# Fitting a minibinder to a RelE/ParE family toxin

A phenylalanine on a loop of the target, a RelE/ParE family toxin from a type II toxin-antitoxin system, was the landmark of this binding site. A 70-residue helical minibinder sat against it, and replacements were tried one at a time, each on the best design so far, called the current lead. All the structures and binding effects described here were computed, not measured in a laboratory.

Target sequence: MNLPSKIQFADEKVKEAVEELKKYDKDEKGLYRYLSDAFREIEENAFCGIQIPKRLIPAVYFKKYNLRNLWKYNLPNAWRLLYSIESSGVMVISIVVGWMDHKEYERKFKY

Starting binder: QKKLTPPESMEKGMKIVRKMAKKAVKEKKTRKEFMEDVEKWFKKNGSAIGLGSSDNPASYFAYEFIDYIQ

Computed backbone of the complex, before any changes:
Amino acid sequence: MNLPSKIQFADEKVKEAVEELKKYDKDEKGLYRYLSDAFREIEENAFCGIQIPKRLIPAVYFKKYNLRNLWKYNLPNAWRLLYSIESSGVMVISIVVGWMDHKEYERKFKY
Amino acid sequence: QKKLTPPESMEKGMKIVRKMAKKAVKEKKTRKEFMEDVEKWFKKNGSAIGLGSSDNPASYFAYEFIDYIQ
């Protein structure tokens, strides 16, 4: 019923940012907890987010990360998690690209 | 009896939606009509290929072919 996936990170900077949040954001209502819960849900179903129409995706995501699609997952407190879905032939991979608050998201993805 | 792996489900969905896109071109459907057809198909049949979910997967497959439509 769901499309399981494996979480990966788009680059070392994203991975390090998550690890830093894990060290410093120990509150169960903090951003790290929100990301952890989202990763778990995306691992259970890669399609749980909302796909961003291609025309709204800034070119940097295609140039820097060589992505073919981009999805958003709405986090608490108006954060947006961005990820991409790929299939390797042996598994489906959900690639975490980053996160931002809704003001930055609307500025970058409206045009 | 046979259970599709996640990659096999994705590949099967892609093949099915490719056929729907070819039909949509022949029938001169709009992009909106094509998206609705794909959404309807997955709601009815997605579970049979391992893609049934509360969050409709249709856009993942349809967006691969949207540029062929109109």

In the starting model, that landmark, Phe47, was surrounded by the binder's Met10, Pro57, Tyr60 and Phe61. The binder's first helix also lay against target residues Leu3, Pro4 and Gly89 through Val92, while its third helix made polar contacts with the target's Gln51 and Arg68.

## Tyrosine 60 to glutamate

Changing tyrosine 60 to glutamate in the binder was expected to lower affinity. From helix 3, the tyrosine had rested against the target's Phe47, Trp71 and Ile85, with a backbone hydrogen bond to Gln51. The variant could not be placed reliably, probably because a charged carboxylate suited this hydrophobic patch poorly.

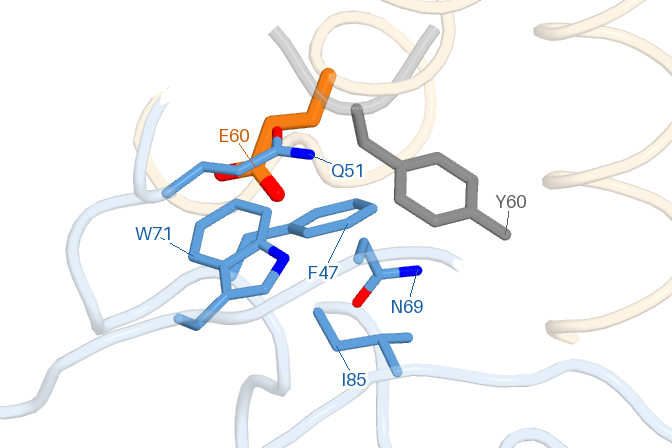
Tyrosine 60 to glutamate, overlaid on the earlier pose near target Phe47, Trp71 and Ile85, with the old side chain gray, the new one orange and target residues blue. Here and below, any dashes link polar atoms that lie close in one sampled model; the text follows the consensus of the predictions, so the two can differ.

## Proline 7 to isoleucine

The computed verdict on proline 7 to isoleucine was inconsequential, and the current lead stayed. Isoleucine covered the target's Gly89, Val90 and Met91 from helix 1 as proline had, although neighboring Pro6 lost touch with target Val92. Another modest, nonpolar side chain apparently served about as well.

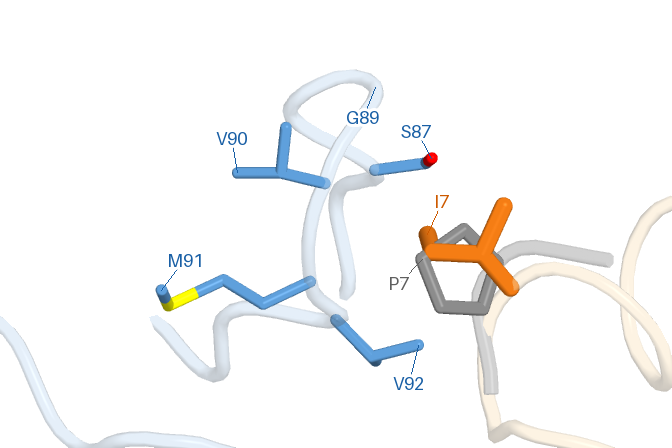
Proline 7 to isoleucine, beside target Gly89, Val90 and Met91.

## Tyrosine 60 to asparagine

With tyrosine 60 to asparagine, the predicted grip was looser than before. No dependable binding arrangement emerged. Asparagine carries no charge, so the likely problem it shared with glutamate was the loss of a broad ring against the target's Phe47, Trp71 and Ile85.

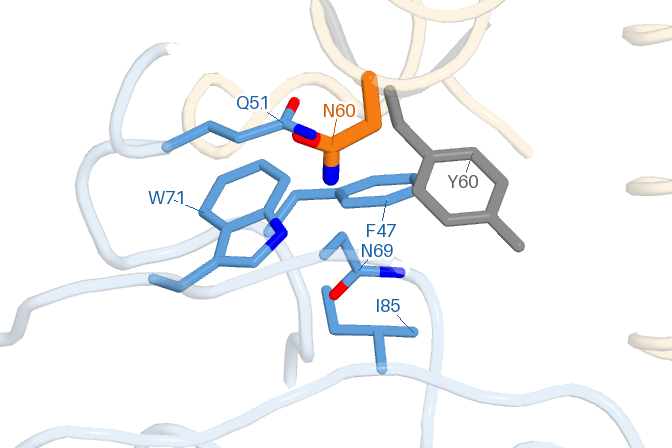
Tyrosine 60 to asparagine, overlaid on the earlier pose near target Phe47, Trp71 and Ile85.

## Tyrosine 63 to lysine

Tyrosine 63 to lysine was expected to weaken binding. This helix 3 ring had leaned on the target's Gln51 and Pro53, and without it the binder's position became uncertain. A flexible, charged lysine may have been a poor substitute for that flat surface.

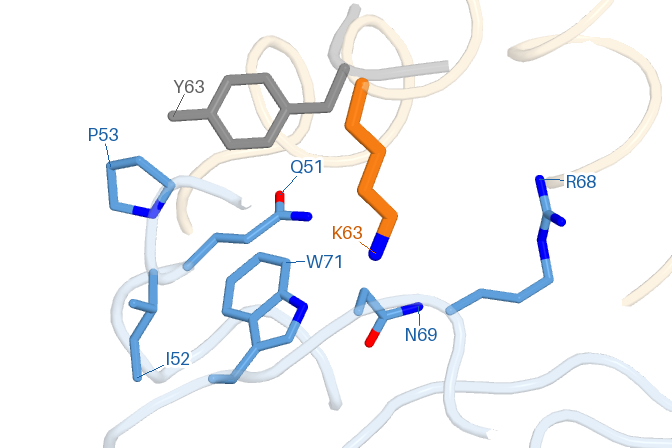
Tyrosine 63 to lysine, overlaid on the earlier pose near target Gln51, Pro53 and Arg68.

## Glycine 50 to leucine

Glycine 50 to leucine came out neutral in the predictions and was not kept. In the binder's loop before helix 3, glycine had only grazed target Asn2, whereas leucine settled against target Met1. The added nonpolar contact brought no evident benefit.

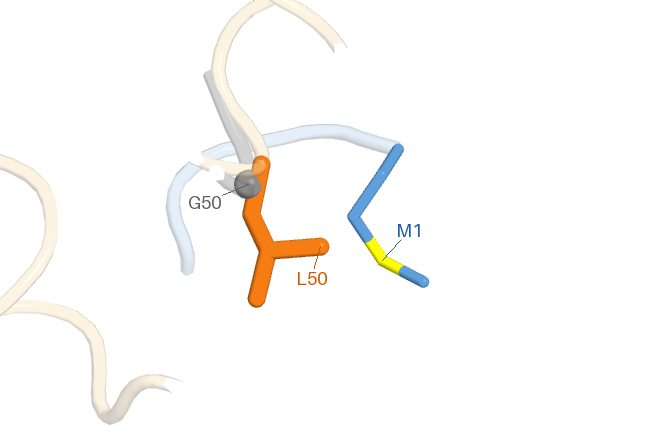
Glycine 50 to leucine, beside target Met1.

## Glutamate 64 to aspartate

The modelled hold loosened with glutamate 64 to aspartate. Glutamate had formed a salt bridge from helix 3 to the target's Arg68, and the variant had no trustworthy placement. Aspartate keeps the charge but is one carbon shorter, suggesting that reach mattered.

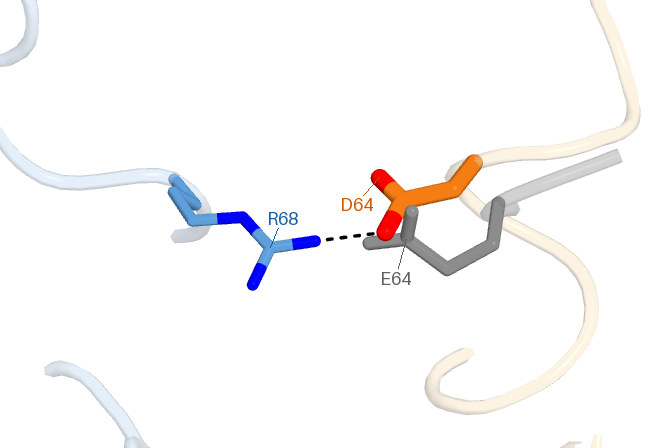
Glutamate 64 to aspartate, with target Arg68.

## Proline 6 to tyrosine

Proline 6 to tyrosine was expected to leave affinity about the same, so proline stayed. In helix 1 it had touched the target's Pro4 and Val92, while tyrosine touched Leu3 and Pro4. One nonpolar contact seemed to compensate for another.

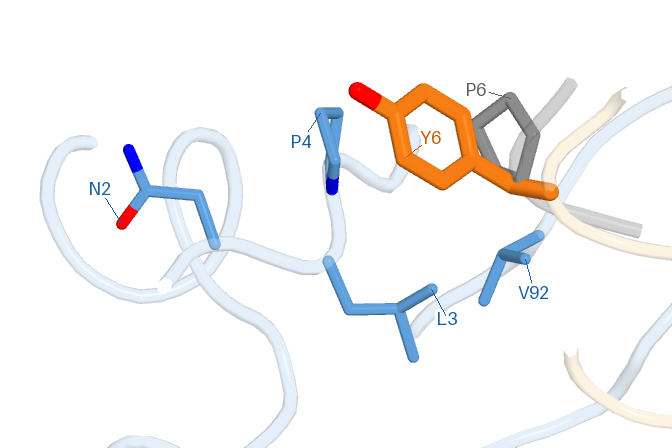
Proline 6 to tyrosine, near target Leu3, Pro4 and Val92.

## Glutamate 39 to lysine

The prediction for glutamate 39 to lysine was strongly beneficial, and this variant became the current lead. Neither side chain at this helix 2 position made lasting contact with the target. Elsewhere, binder Ser47 gained a hydrogen bond to the backbone of target Met1, and binder Asn56 both nestled against target Phe47 and hydrogen-bonded to its backbone.

Reversing the charge may have altered long-range electrostatics or how the helices settled, but the contacts did not reveal the mechanism.

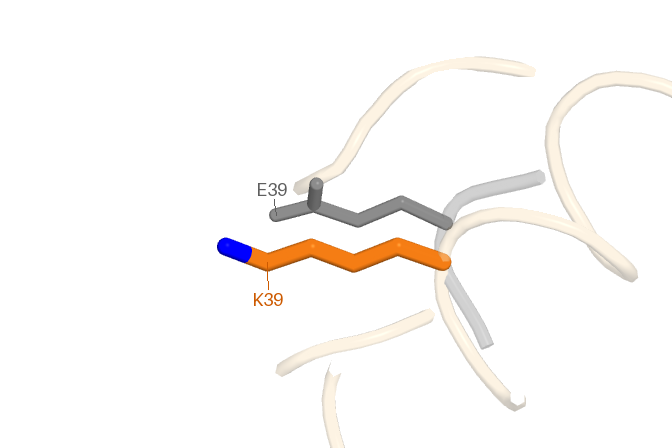
Glutamate 39 to lysine, with no target residue close enough to draw.

## Serine 47 to isoleucine

Serine 47 to isoleucine gave a looser predicted grip than the current lead, which now carried Lys39. The helix 2 serine had hydrogen-bonded to the backbone of target Met1. Isoleucine, bulkier and lacking a hydroxyl, merely brushed that residue, and either difference could have contributed.

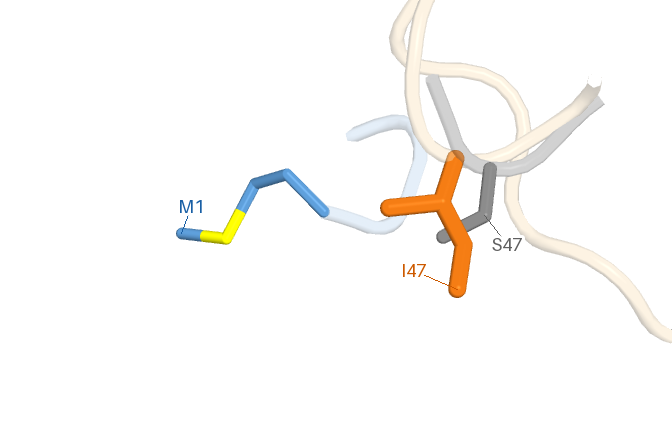
Binder serine 47 to isoleucine, beside target Met1.

## Phenylalanine 61 to isoleucine

Phenylalanine 61 to isoleucine was expected to lower affinity sharply. The helix 3 ring had met the target's Phe47, and the variant could not be positioned with confidence. Hydrophobicity alone was apparently insufficient, perhaps because a branched chain could not reproduce the fit between rings.

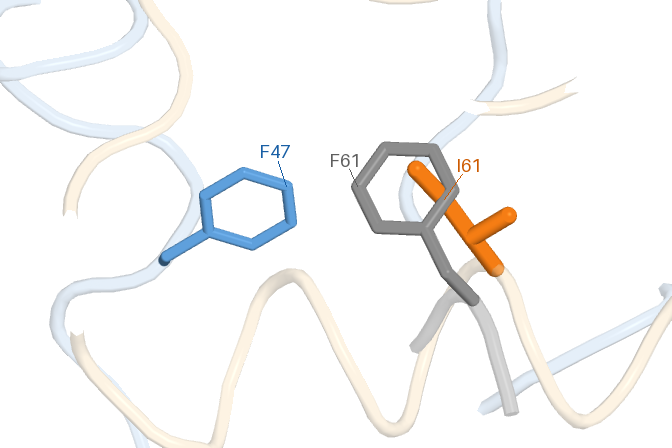
Phenylalanine 61 to isoleucine, with target Phe47.

## Proline 7 to aspartate

The computed verdict on proline 7 to aspartate was detrimental. Contact with the target's Gly89, Val90 and Met91 persisted, but binder Ser47 and Gly52 lost their hydrogen bonds to target Met1. A charge against this largely nonpolar stretch may have shifted the binder.

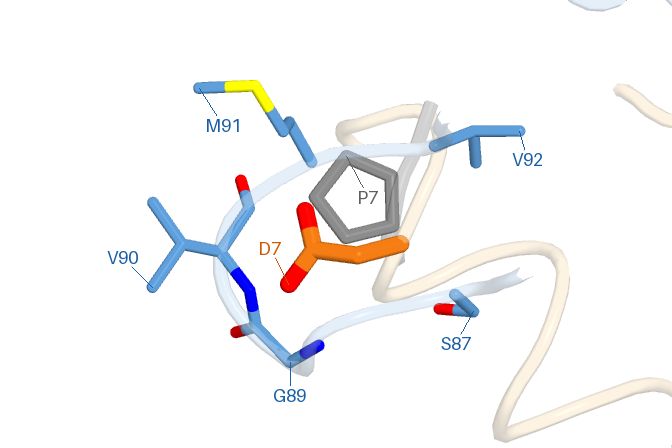
Proline 7 to aspartate, beside target Gly89, Val90 and Met91.

## Proline 57 to valine

The modelled grip was far looser with proline 57 to valine. Valine still met target Phe47 from helix 3, but binder Asn56 no longer lay against that residue. Hydrogen bonds from binder Ser47 to target Met1 and from binder Ser59 to target Gln51 also disappeared. Valine branches close to the backbone, which may have crowded this spot or strained the helix.

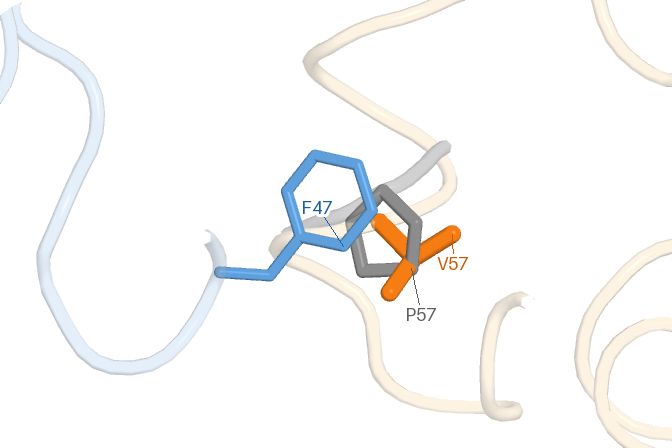
Proline 57 to valine, beside target Phe47.

## Proline 7 to tyrosine

Proline 7 to tyrosine was expected to reduce affinity. The ring reached the target's Gly89 and Val90 but missed Met91, and binder Ser47 lost its hydrogen bond to target Met1. A new salt bridge between binder Asp67 and target Lys54 did not compensate. Since isoleucine had been tolerated, tyrosine was plausibly too large.

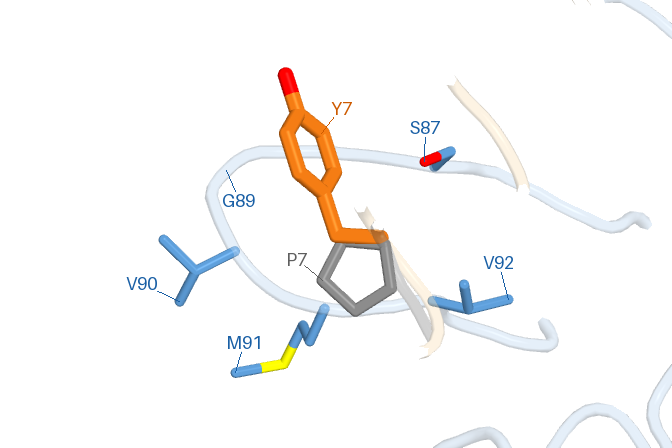
Proline 7 to tyrosine, near target Gly89, Val90 and Met91.

## Serine 9 to phenylalanine

Serine 9 to phenylalanine was computed to be highly detrimental. The helix 1 serine had only skimmed target Leu3, whereas phenylalanine reached target Phe47, and binder Asp67 again paired with target Lys54. However, binder Ser47 and Gly52 lost their hydrogen bonds to target Met1, and binder Leu51 came away from target Leu3. The ring may have levered the binder off the target's N-terminus.

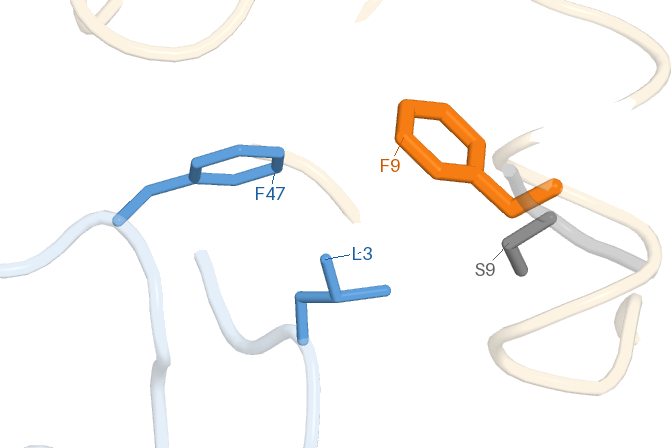
Serine 9 to phenylalanine, with target Leu3 and Phe47.

## Tyrosine 60 to phenylalanine

With tyrosine 60 to phenylalanine, the predicted grip was about as tight as before, and tyrosine was retained. Phenylalanine preserved the contacts with target Phe47, Trp71 and Ile85 and the backbone hydrogen bond to Gln51. Contact with target Asn69 went, as did binder Ser47's bond to target Met1. Alongside the glutamate and asparagine variants, this suggested that the ring mattered much more than its hydroxyl.

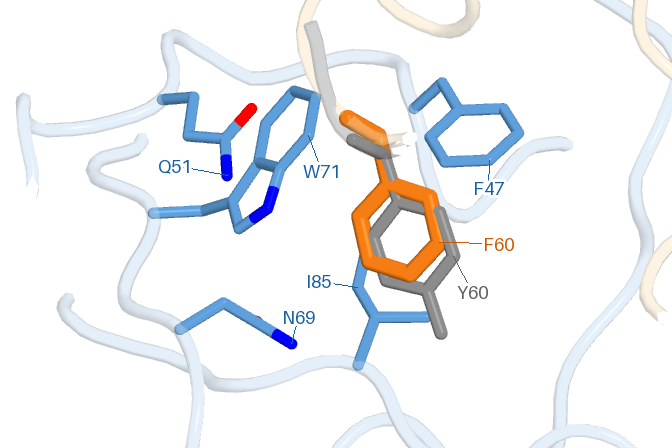
Tyrosine 60 to phenylalanine, among target Phe47, Asn69, Trp71 and Ile85.

## Proline 57 to alanine

Proline 57 to alanine was expected to raise affinity greatly, and it joined Lys39 in the current lead. Alanine kept the contact with target Phe47. Unlike valine, it is small and favors helices, and unlike proline, it has a backbone NH, so helix 3 may have seated more comfortably.

The contact changes alone did not explain the gain. Binder Asn56 lost its packing and hydrogen bond with target Phe47, and the side chain of binder Ser47 let go of target Met1.

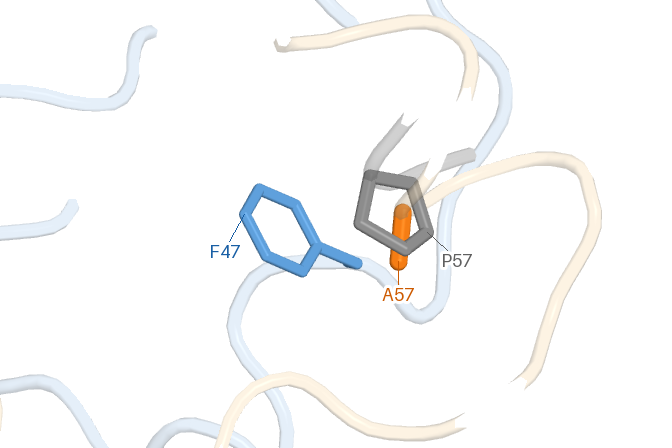
Proline 57 to alanine, beside target Phe47.

## Glycine 46 to leucine

The predicted effect of glycine 46 to leucine was severely detrimental. The helix 2 glycine had lightly touched target Met1, while leucine found no steady partner on the target. Backbone hydrogen bonds vanished between binder Ser47 and Leu51 and target Met1, and between binder Gly50 and target Leu3.

The binder's Asn56, Ser59 and Tyr63 gained contacts with target Phe47, Gln51 and Pro53, respectively, without offsetting the loss. The added bulk probably disturbed the backbone pairing along the target's N-terminus.

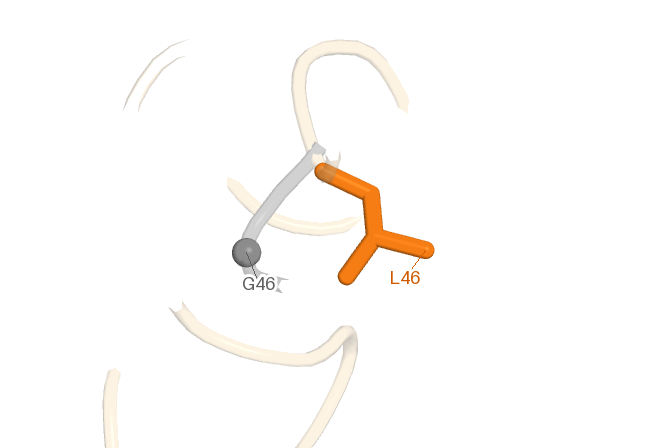
Glycine 46 to leucine, with no target residue near enough to show.

## Proline 6 to arginine

The modelled hold was much weaker with proline 6 to arginine. Proline had rested on the target's Pro4 and Val92, but the variant yielded no reliable complex. Because bulky tyrosine had been tolerated in an earlier design, positive charge was a likelier cause than size alone.

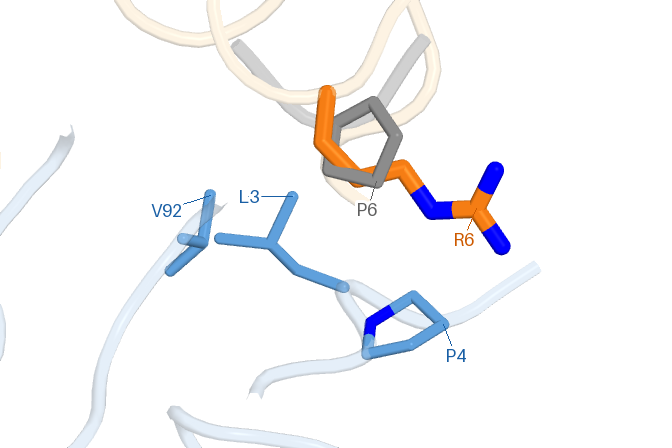
Proline 6 to arginine, with target Leu3, Pro4 and Val92.

## Proline 6 to glutamate

Proline 6 to glutamate was expected to leave affinity essentially intact and was not carried forward. Glutamate maintained the contacts with target Pro4 and Val92 and added Leu3, presumably through its methylene groups. The contrast with arginine suggested that the sign of the charge mattered here.

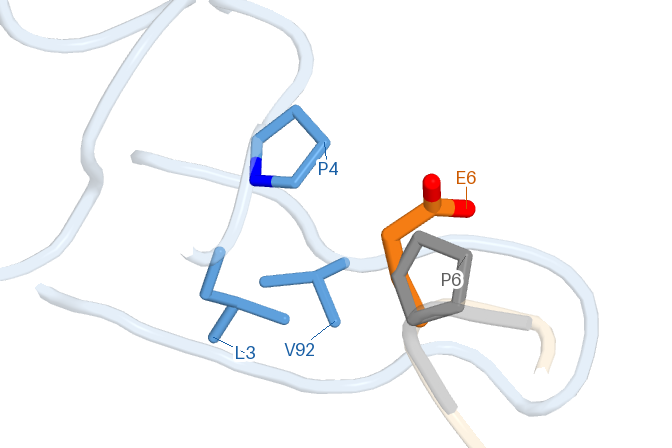
Proline 6 to glutamate, beside target Leu3, Pro4 and Val92.

## Glutamate 39 to lysine with proline 57 to alanine

The best design combined glutamate 39 to lysine with proline 57 to alanine. It was predicted to bind far better than the starting binder, and its interface was modelled with confidence.

Final binder: QKKLTPPESMEKGMKIVRKMAKKAVKEKKTRKEFMEDVKKWFKKNGSAIGLGSSDNAASYFAYEFIDYIQ

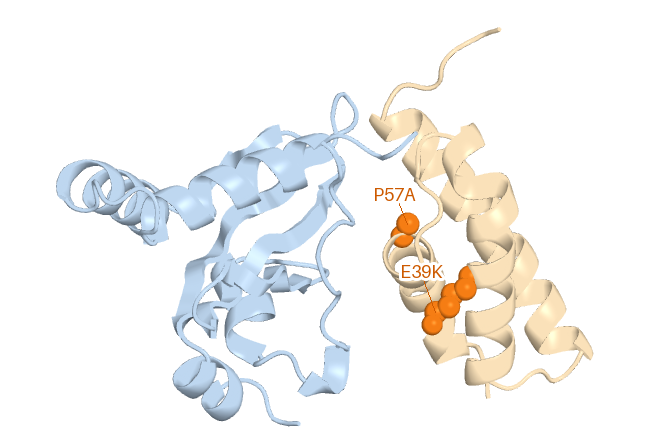
The final complex, with the target pale blue, the binder pale orange and the binder's changed side chains, Lys39 and Ala57, as orange spheres.

## What this target wants from a binder

The predictions favored aromatic rings and one small side chain around the target's Phe47: tyrosine or phenylalanine at binder position 60, phenylalanine at 61 and alanine at 57. Smaller polar residues at 60 and branched ones at 57 or 61 fared poorly. Further along helix 3, tyrosine was preferred to lysine at 63, and glutamate to aspartate at 64, although the salt bridge at 64 was absent from the final model.

The favored design also paired the backbone of binder residues 47 and 50 through 52 with the target's Met1 and Leu3. Bulky replacements at binder positions 9, 46 and 47 cost contacts in this region and lowered predicted affinity, whereas leucine at 50 was tolerated in the starting design.

On helix 1, the predictions favored a compact nonpolar residue at position 7, facing the target's Gly89 through Met91, over aspartate or tyrosine. Binder position 6 accepted proline, tyrosine or glutamate, with arginine the one to avoid. Away from the interface, lysine was strongly preferred to glutamate at binder position 39, for reasons the contacts left open.